# Fitting a minibinder to a YmaF family protein

The surface covered by the binder was a patch of beta strands and neighboring loops on a YmaF family protein from Pseudalkalibacillus. The binder, 69 residues long, faced it mainly with its third and fourth helices.

Target sequence: MRKRPDVDWSKRPSHAHYFRTRAKEIDGHIHVLEGYSFPNNGSNTDDHTHRIEGLTTIDKDHQHVFNLRTGPPIPIPTGGHYHIFYGETREKDEHRHYFYCRTGNGLGYFPEGF

Starting binder: RFRRVRRELAALVARPDFTVRALERRLRRTSGIPSREIEILSTQLDLMKRSGYTAKEIGRFILQIVFSQ

This is the structural model for those sequences.
Amino acid sequence: MRKRPDVDWSKRPSHAHYFRTRAKEIDGHIHVLEGYSFPNNGSNTDDHTHRIEGLTTIDKDHQHVFNLRTGPPIPIPTGGHYHIFYGETREKDEHRHYFYCRTGNGLGYFPEGF
Amino acid sequence: RFRRVRRELAALVARPDFTVRALERRLRRTSGIPSREIEILSTQLDLMKRSGYTAKEIGRFILQIVFSQ
Repeated sequence: MRKRPDVDWSKRPSHAHYFRTRAKEIDGHIHVLEGYSFPNNGSNTDDHTHRIEGLTTIDKDHQHVFNLRTGPPIPIPTGGHYHIFYGETREKDEHRHYFYCRTGNGLGYFPEGF
Repeated sequence: RFRRVRRELAALVARPDFTVRALERRLRRTSGIPSREIEILSTQLDLMKRSGYTAKEIGRFILQIVFSQ
């Protein structure tokens, strides 16, 4: 049975966030976490979160998997919201990388009507 | 700027034989999107497919979230 996605495309707003951050350098190499969050519904003032999943850039012949959820929305004074996520990659080749990221503002929206 | 691209992608997503692979190929042929961004999008589409999103949902993601404006 297929896992149900977070987002309900019949509800508003449906949106996602771009993210890009550099994991902490270790052993002379670094990895970048970049991509789009999985979509979800939510507003600036509720408790929604987004899945963050992907693969880092490749450096020194390896890359790391990341898979986590953001914290709740944090309003931006000029409008919209962002999320924070942080954590640690899985150990690979006897090391791991810490990361911390503030996402971009919400992208998309599916206003009722048109 | 993106109105033409969005219109073309909407037509593609509306086809009954639409696939995520077809969407990816169309994105790679879109002028004005840097190669780095194409690779980011391609990775995201694959992640969504593996997470149980349907082709239609992935098409909506592209149209409504990435190219909404």

Every structure and verdict here was computed, and none was checked by experiment. Each round mutated the working design, the best so far, and was compared with it. All mutations were in the binder.

## Round 1: Q64T/I65F

Q64T/I65F gave a poorer predicted binder. On helix 4, I65 had rested against target H15, A16 and L107. Phenylalanine kept only A16 of these and joined T64 against target G108. Contacts elsewhere disappeared too, suggesting that the pair disturbed the wider fit.

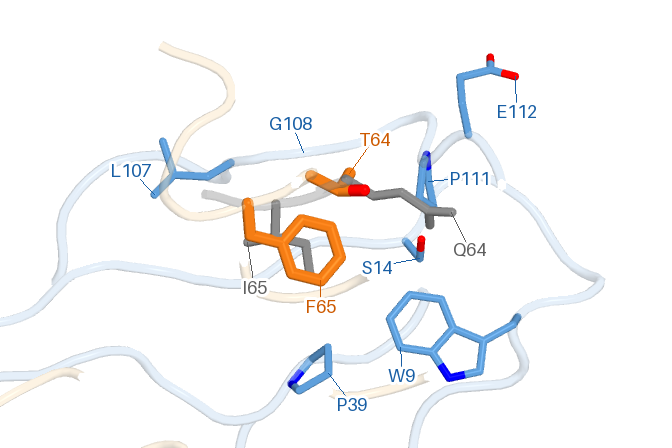
Q64T/I65F near target L107 and G108, with old side chains gray, new ones orange and target residues blue. These views use one predicted model apiece and draw its polar contacts as dashes; only those that persist from model to model count as bonds in the text.

## Round 2: E57I/F61T

The calculation strongly disfavored E57I/F61T. E57 had touched target W9, and F61 had covered target P39. The variant could not be placed reliably, perhaps because a small threonine cannot replace an aromatic ring lying against proline.

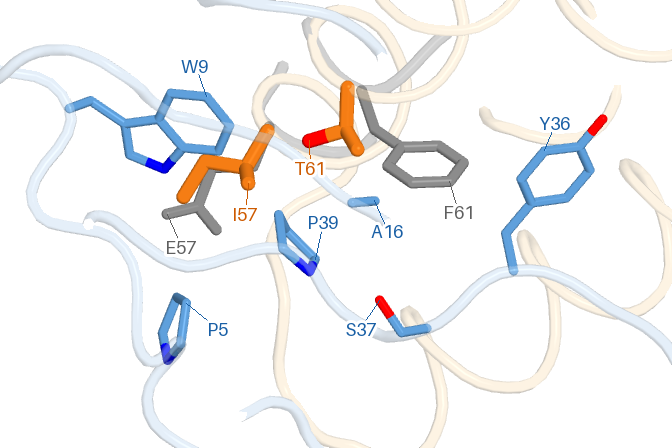
E57I/F61T with target W9 and P39.

## Round 3: I40H/D46Y

I40H/D46Y ranked about level and was not kept. On helix 3, histidine preserved isoleucine's contacts with target E34, G35 and Y36 and added a hydrogen bond to E34, for no net gain. Position 46 had no consistent partner before or after.

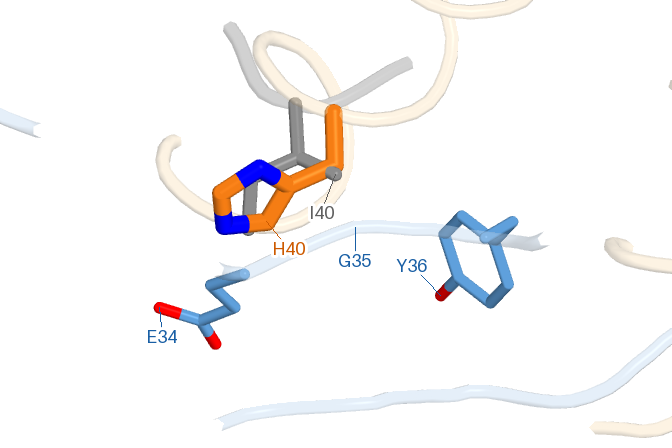
I40H beside target E34, G35 and Y36.

## Round 4: L41E/Y53K

L41E/Y53K was much less likely to bind, by the model. L41 had leaned on target Y36, and the loop residue Y53 on target P5, F38 and P39. No dependable complex emerged. Burying charges against these largely nonpolar groups was probably costly.

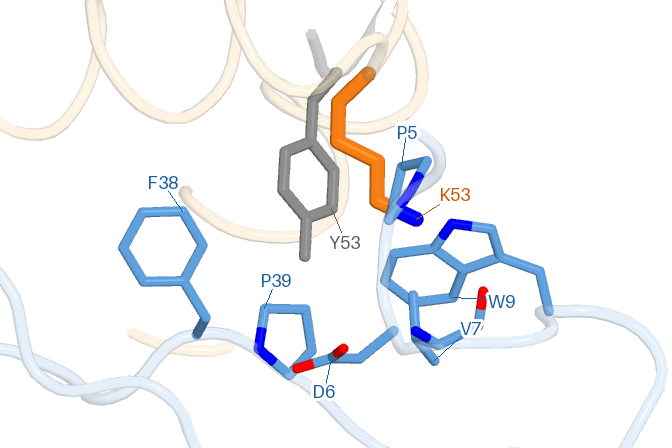
Y53K, overlaid on the earlier design's pose, near target P5, F38 and P39.

## Round 5: Q64S/I65Q/S68T

Q64S/I65Q/S68T ranked far lower. Q64 and S68 had only grazed the target, whereas I65 had nestled against target A16 and L107. Making that nonpolar contact polar may have hurt, but the variant's placement was too uncertain to tell.

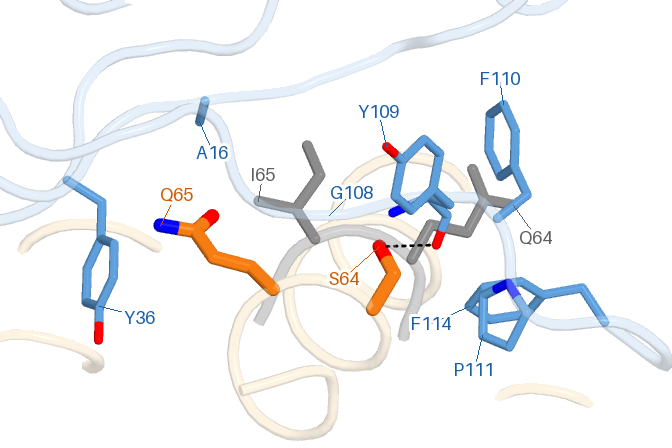
Q64S/I65Q near target A16, Y36 and G108.

## Round 6: E57S/R60W

E57S/R60W was predicted to be harmful. Both original residues had touched target W9. Serine still did, but tryptophan lay against target F114 instead. One backbone hydrogen bond was lost elsewhere and another gained, leaving no obvious single cause.

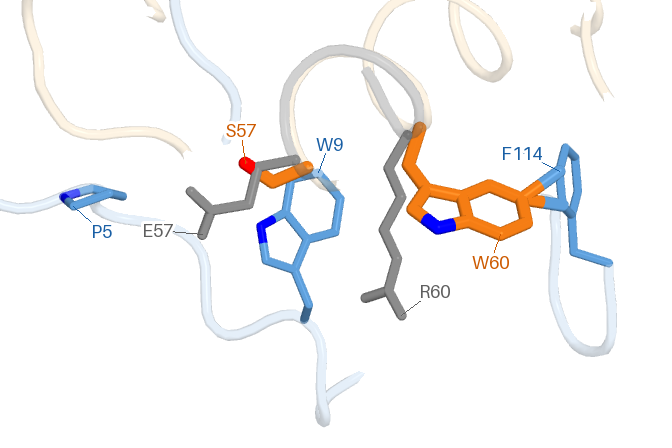
E57S/R60W with target W9 and F114.

## Round 7: L45S/Q64Y

L45S/Q64Y made a better predicted binder and became the working design. Where glutamine had only skimmed the surface, tyrosine lay against target G108, Y109, F110, P111 and F114, although binder R60 left target W9. The broad ring plausibly covered exposed nonpolar surface. Position 45 made no lasting contact in either form, but its effect was not tested separately.

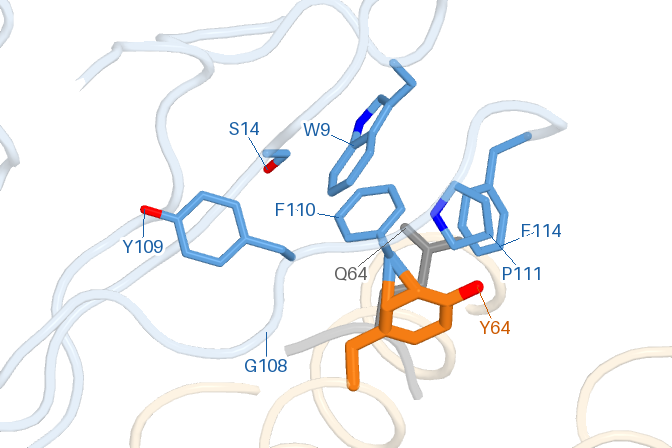
Q64Y among target G108, Y109, F110, P111 and F114.

## Round 8: I40Y/R50Y/Y53M

I40Y/R50Y/Y53M was heavily disfavored by the calculation, and its position on the target was unresolved. Methionine removed the ring that had met target P5, W9, F38 and P39, while tyrosine at 40 may have crowded target E34 through Y36. R50 had no regular target contact to lose.

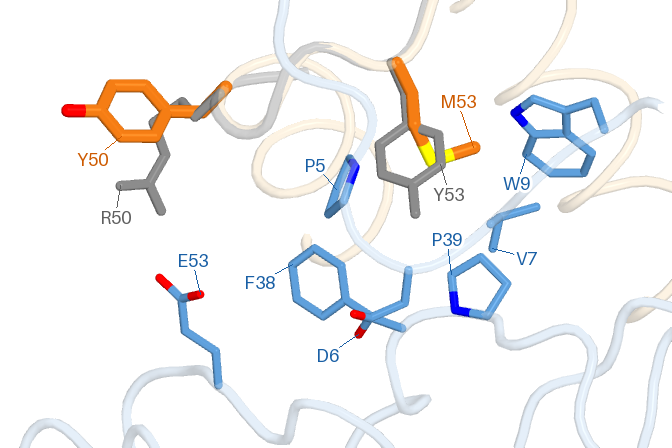
R50Y/Y53M, overlaid on the earlier design's pose, near target F38, P39 and E53.

## Round 9: E37Q/T43R/Y64M

E37Q/T43R/Y64M ranked higher and was carried forward. Glutamine turned a glancing contact with target Y36 into a hydrogen bond, and R43 just reached target E34. Both changes made helix 3 more positive near that acidic residue.

Flexible M64 kept target G108 and Y109, trading tyrosine's other partners for S14 and H15. Binder F61 also gained target W9, and binder S68 gained target L107. Any of the three mutations could have contributed.

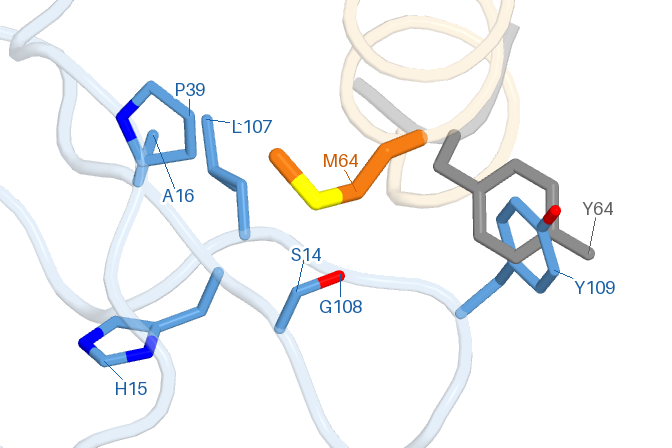
Y64M with target S14, H15, G108 and Y109.

## Round 10: Q44L/L63Y/M64W

Q44L/L63Y/M64W produced a far poorer predicted binder. L44 kept target Y36 and added F38, and Y63 reached target F114. W64 gained target F110 but gave up S14, H15 and Y109. Tryptophan may have been too bulky for a site that accepted methionine and tyrosine.

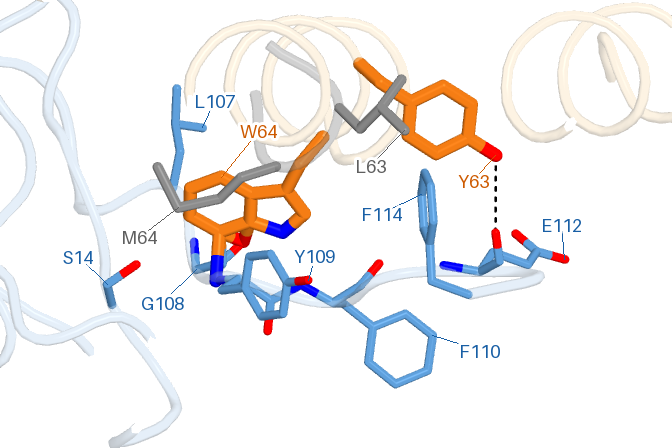
L63Y/M64W near target G108, F110 and F114.

## Round 11: F61L/F67Q

By the model, F61L/F67Q made binding less likely. F61 had spanned target W9, A16 and P39, but the smaller leucine reached only P39. Glutamine at 67 lost phenylalanine's contact with target Y109. Either loss could have loosened helix 4.

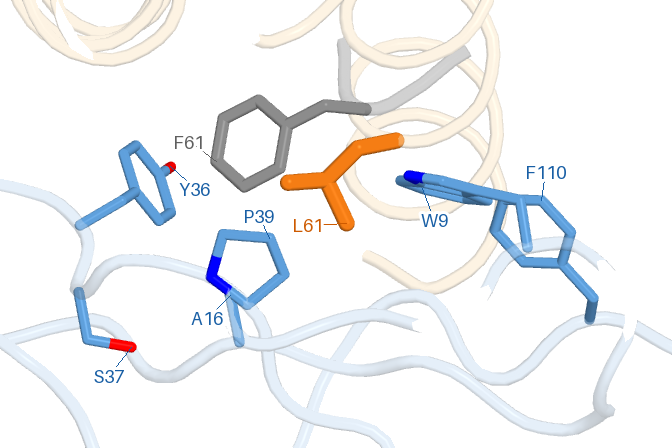
F61L with target W9, A16 and P39.

## Round 12: R36T/L47K/S51M

R36T/L47K/S51M was predicted to be very harmful. Threonine removed the salt bridge to target E34. Lysine exchanged leucine's packing against target F38 and E53 for a hydrogen bond to the E53 backbone. Methionine touched target F38 and R51 but lacked serine's hydrogen bond to R51. Helix 3 thus lost several well-matched pairings at once.

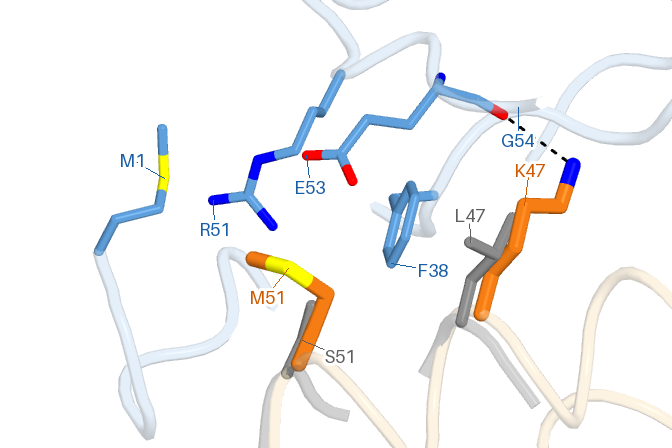
L47K/S51M beside target F38, R51 and E53.

## Round 13: A22G/T54S

A22G/T54S was predicted to be harmless but offered no clear gain, so it was not retained. Neither position, one in helix 2 and one in a loop, steadily engaged the target before or after.

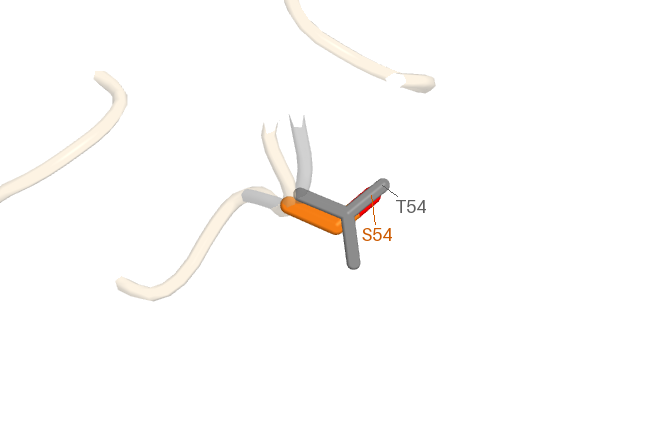
T54S, with no target residue near enough to draw.

## Round 14: I40L/T54S

The calculation favored I40L/T54S, and both mutations entered the working design. Leucine kept target E34 and Y36 while releasing G35, and binder Q37 now also nestled against target Y36. S54 remained uninvolved and had been part of the neutral pair in round 13, so leucine's different branching seemed the likelier cause.

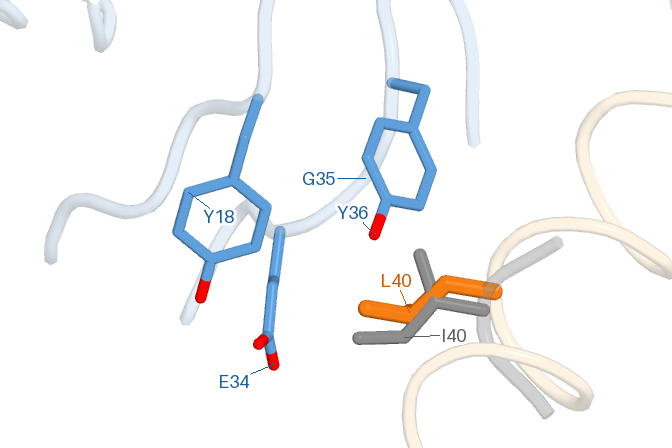
I40L near target E34, G35 and Y36.

## Round 15: R36L/L41Y

R36L/L41Y ranked lower. Leucine at 36 only brushed target E34, where arginine had formed a salt bridge. Y41 still met target Y36, but binder Q37 stopped packing there. New contacts from helix 4 to target F114 apparently did not compensate.

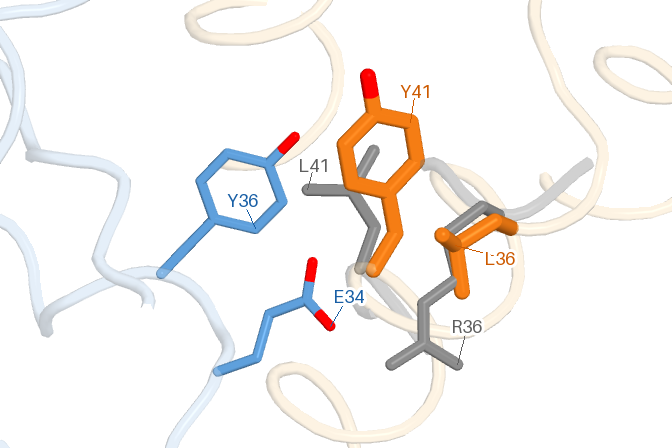
R36L/L41Y with target E34 and Y36.

## Round 16: L41F/F61L

L41F/F61L was a poorer predicted binder. Phenylalanine at 41 maintained the contact with target Y36, while L61 again lost target W9 and A16. The echo of round 11 pointed toward a need for the ring at 61, though F61L was never tried alone.

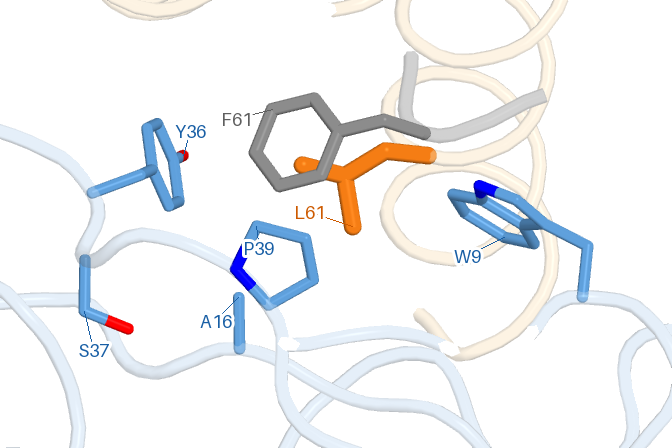
F61L near target W9, A16, Y36 and P39.

## Round 17: R36E/L41Y/L47M

R36E/L41Y/L47M was far less likely to bind, by the model. Glutamate broke the salt bridge and may have been repelled by target E34. Y41 stayed on target Y36, but M47 left target F38 to lie against E53 and G54. Binder Q44 lost target F38 as well.

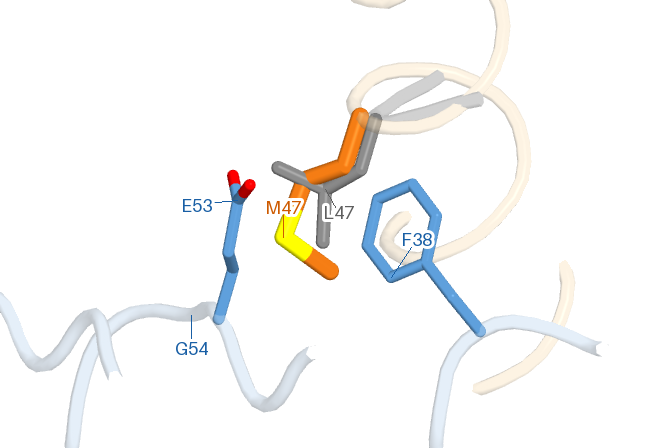
L47M beside target F38, E53 and G54.

## What this target wants

The best design came from round 14 and ranked far higher than the start, with a confidently predicted interface. It carried E37Q/I40L/T43R/L45S/T54S/Q64M.

Final binder: RFRRVRRELAALVARPDFTVRALERRLRRTSGIPSRQIELLSRQSDLMKRSGYSAKEIGRFILMIVFSQ

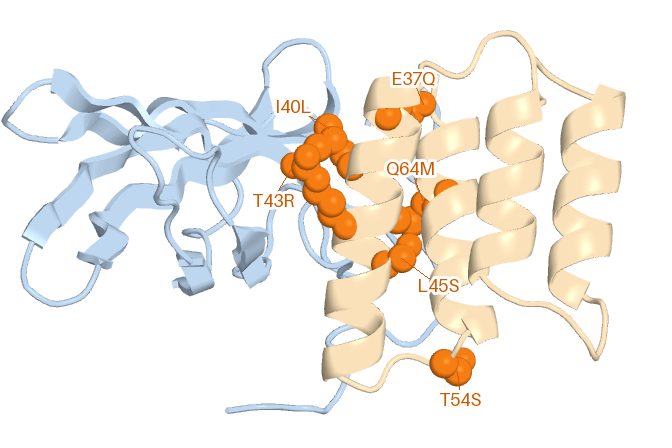
The final complex, with the target pale blue, the binder pale orange and side chains changed from the start as orange spheres.

Along helix 3, the predictions favored leucines at 40, 41 and 47 which, together with M48, covered target Y36, F38 and P39. Specific polar partners flanked them: a positive arginine at 36 for target E34, glutamine at 37 for target Y36, and a small hydrogen-bonding serine at 51 for target R51.

In the following loop and helix 4, they favored aromatic rings at 53 and 61 around target P39, and nonpolar isoleucine at 65 against target L107. Position 64 did best in designs with methionine or tyrosine reaching target G108 and Y109.

The predictions disfavored variants that removed the salt bridge, put charges at 41, 47 or 53, gave up the rings at 53 or 61, or placed aromatics at 41 or 65 or tryptophan at 64. Because mutations always came in groups, each of these preferences remains an inference.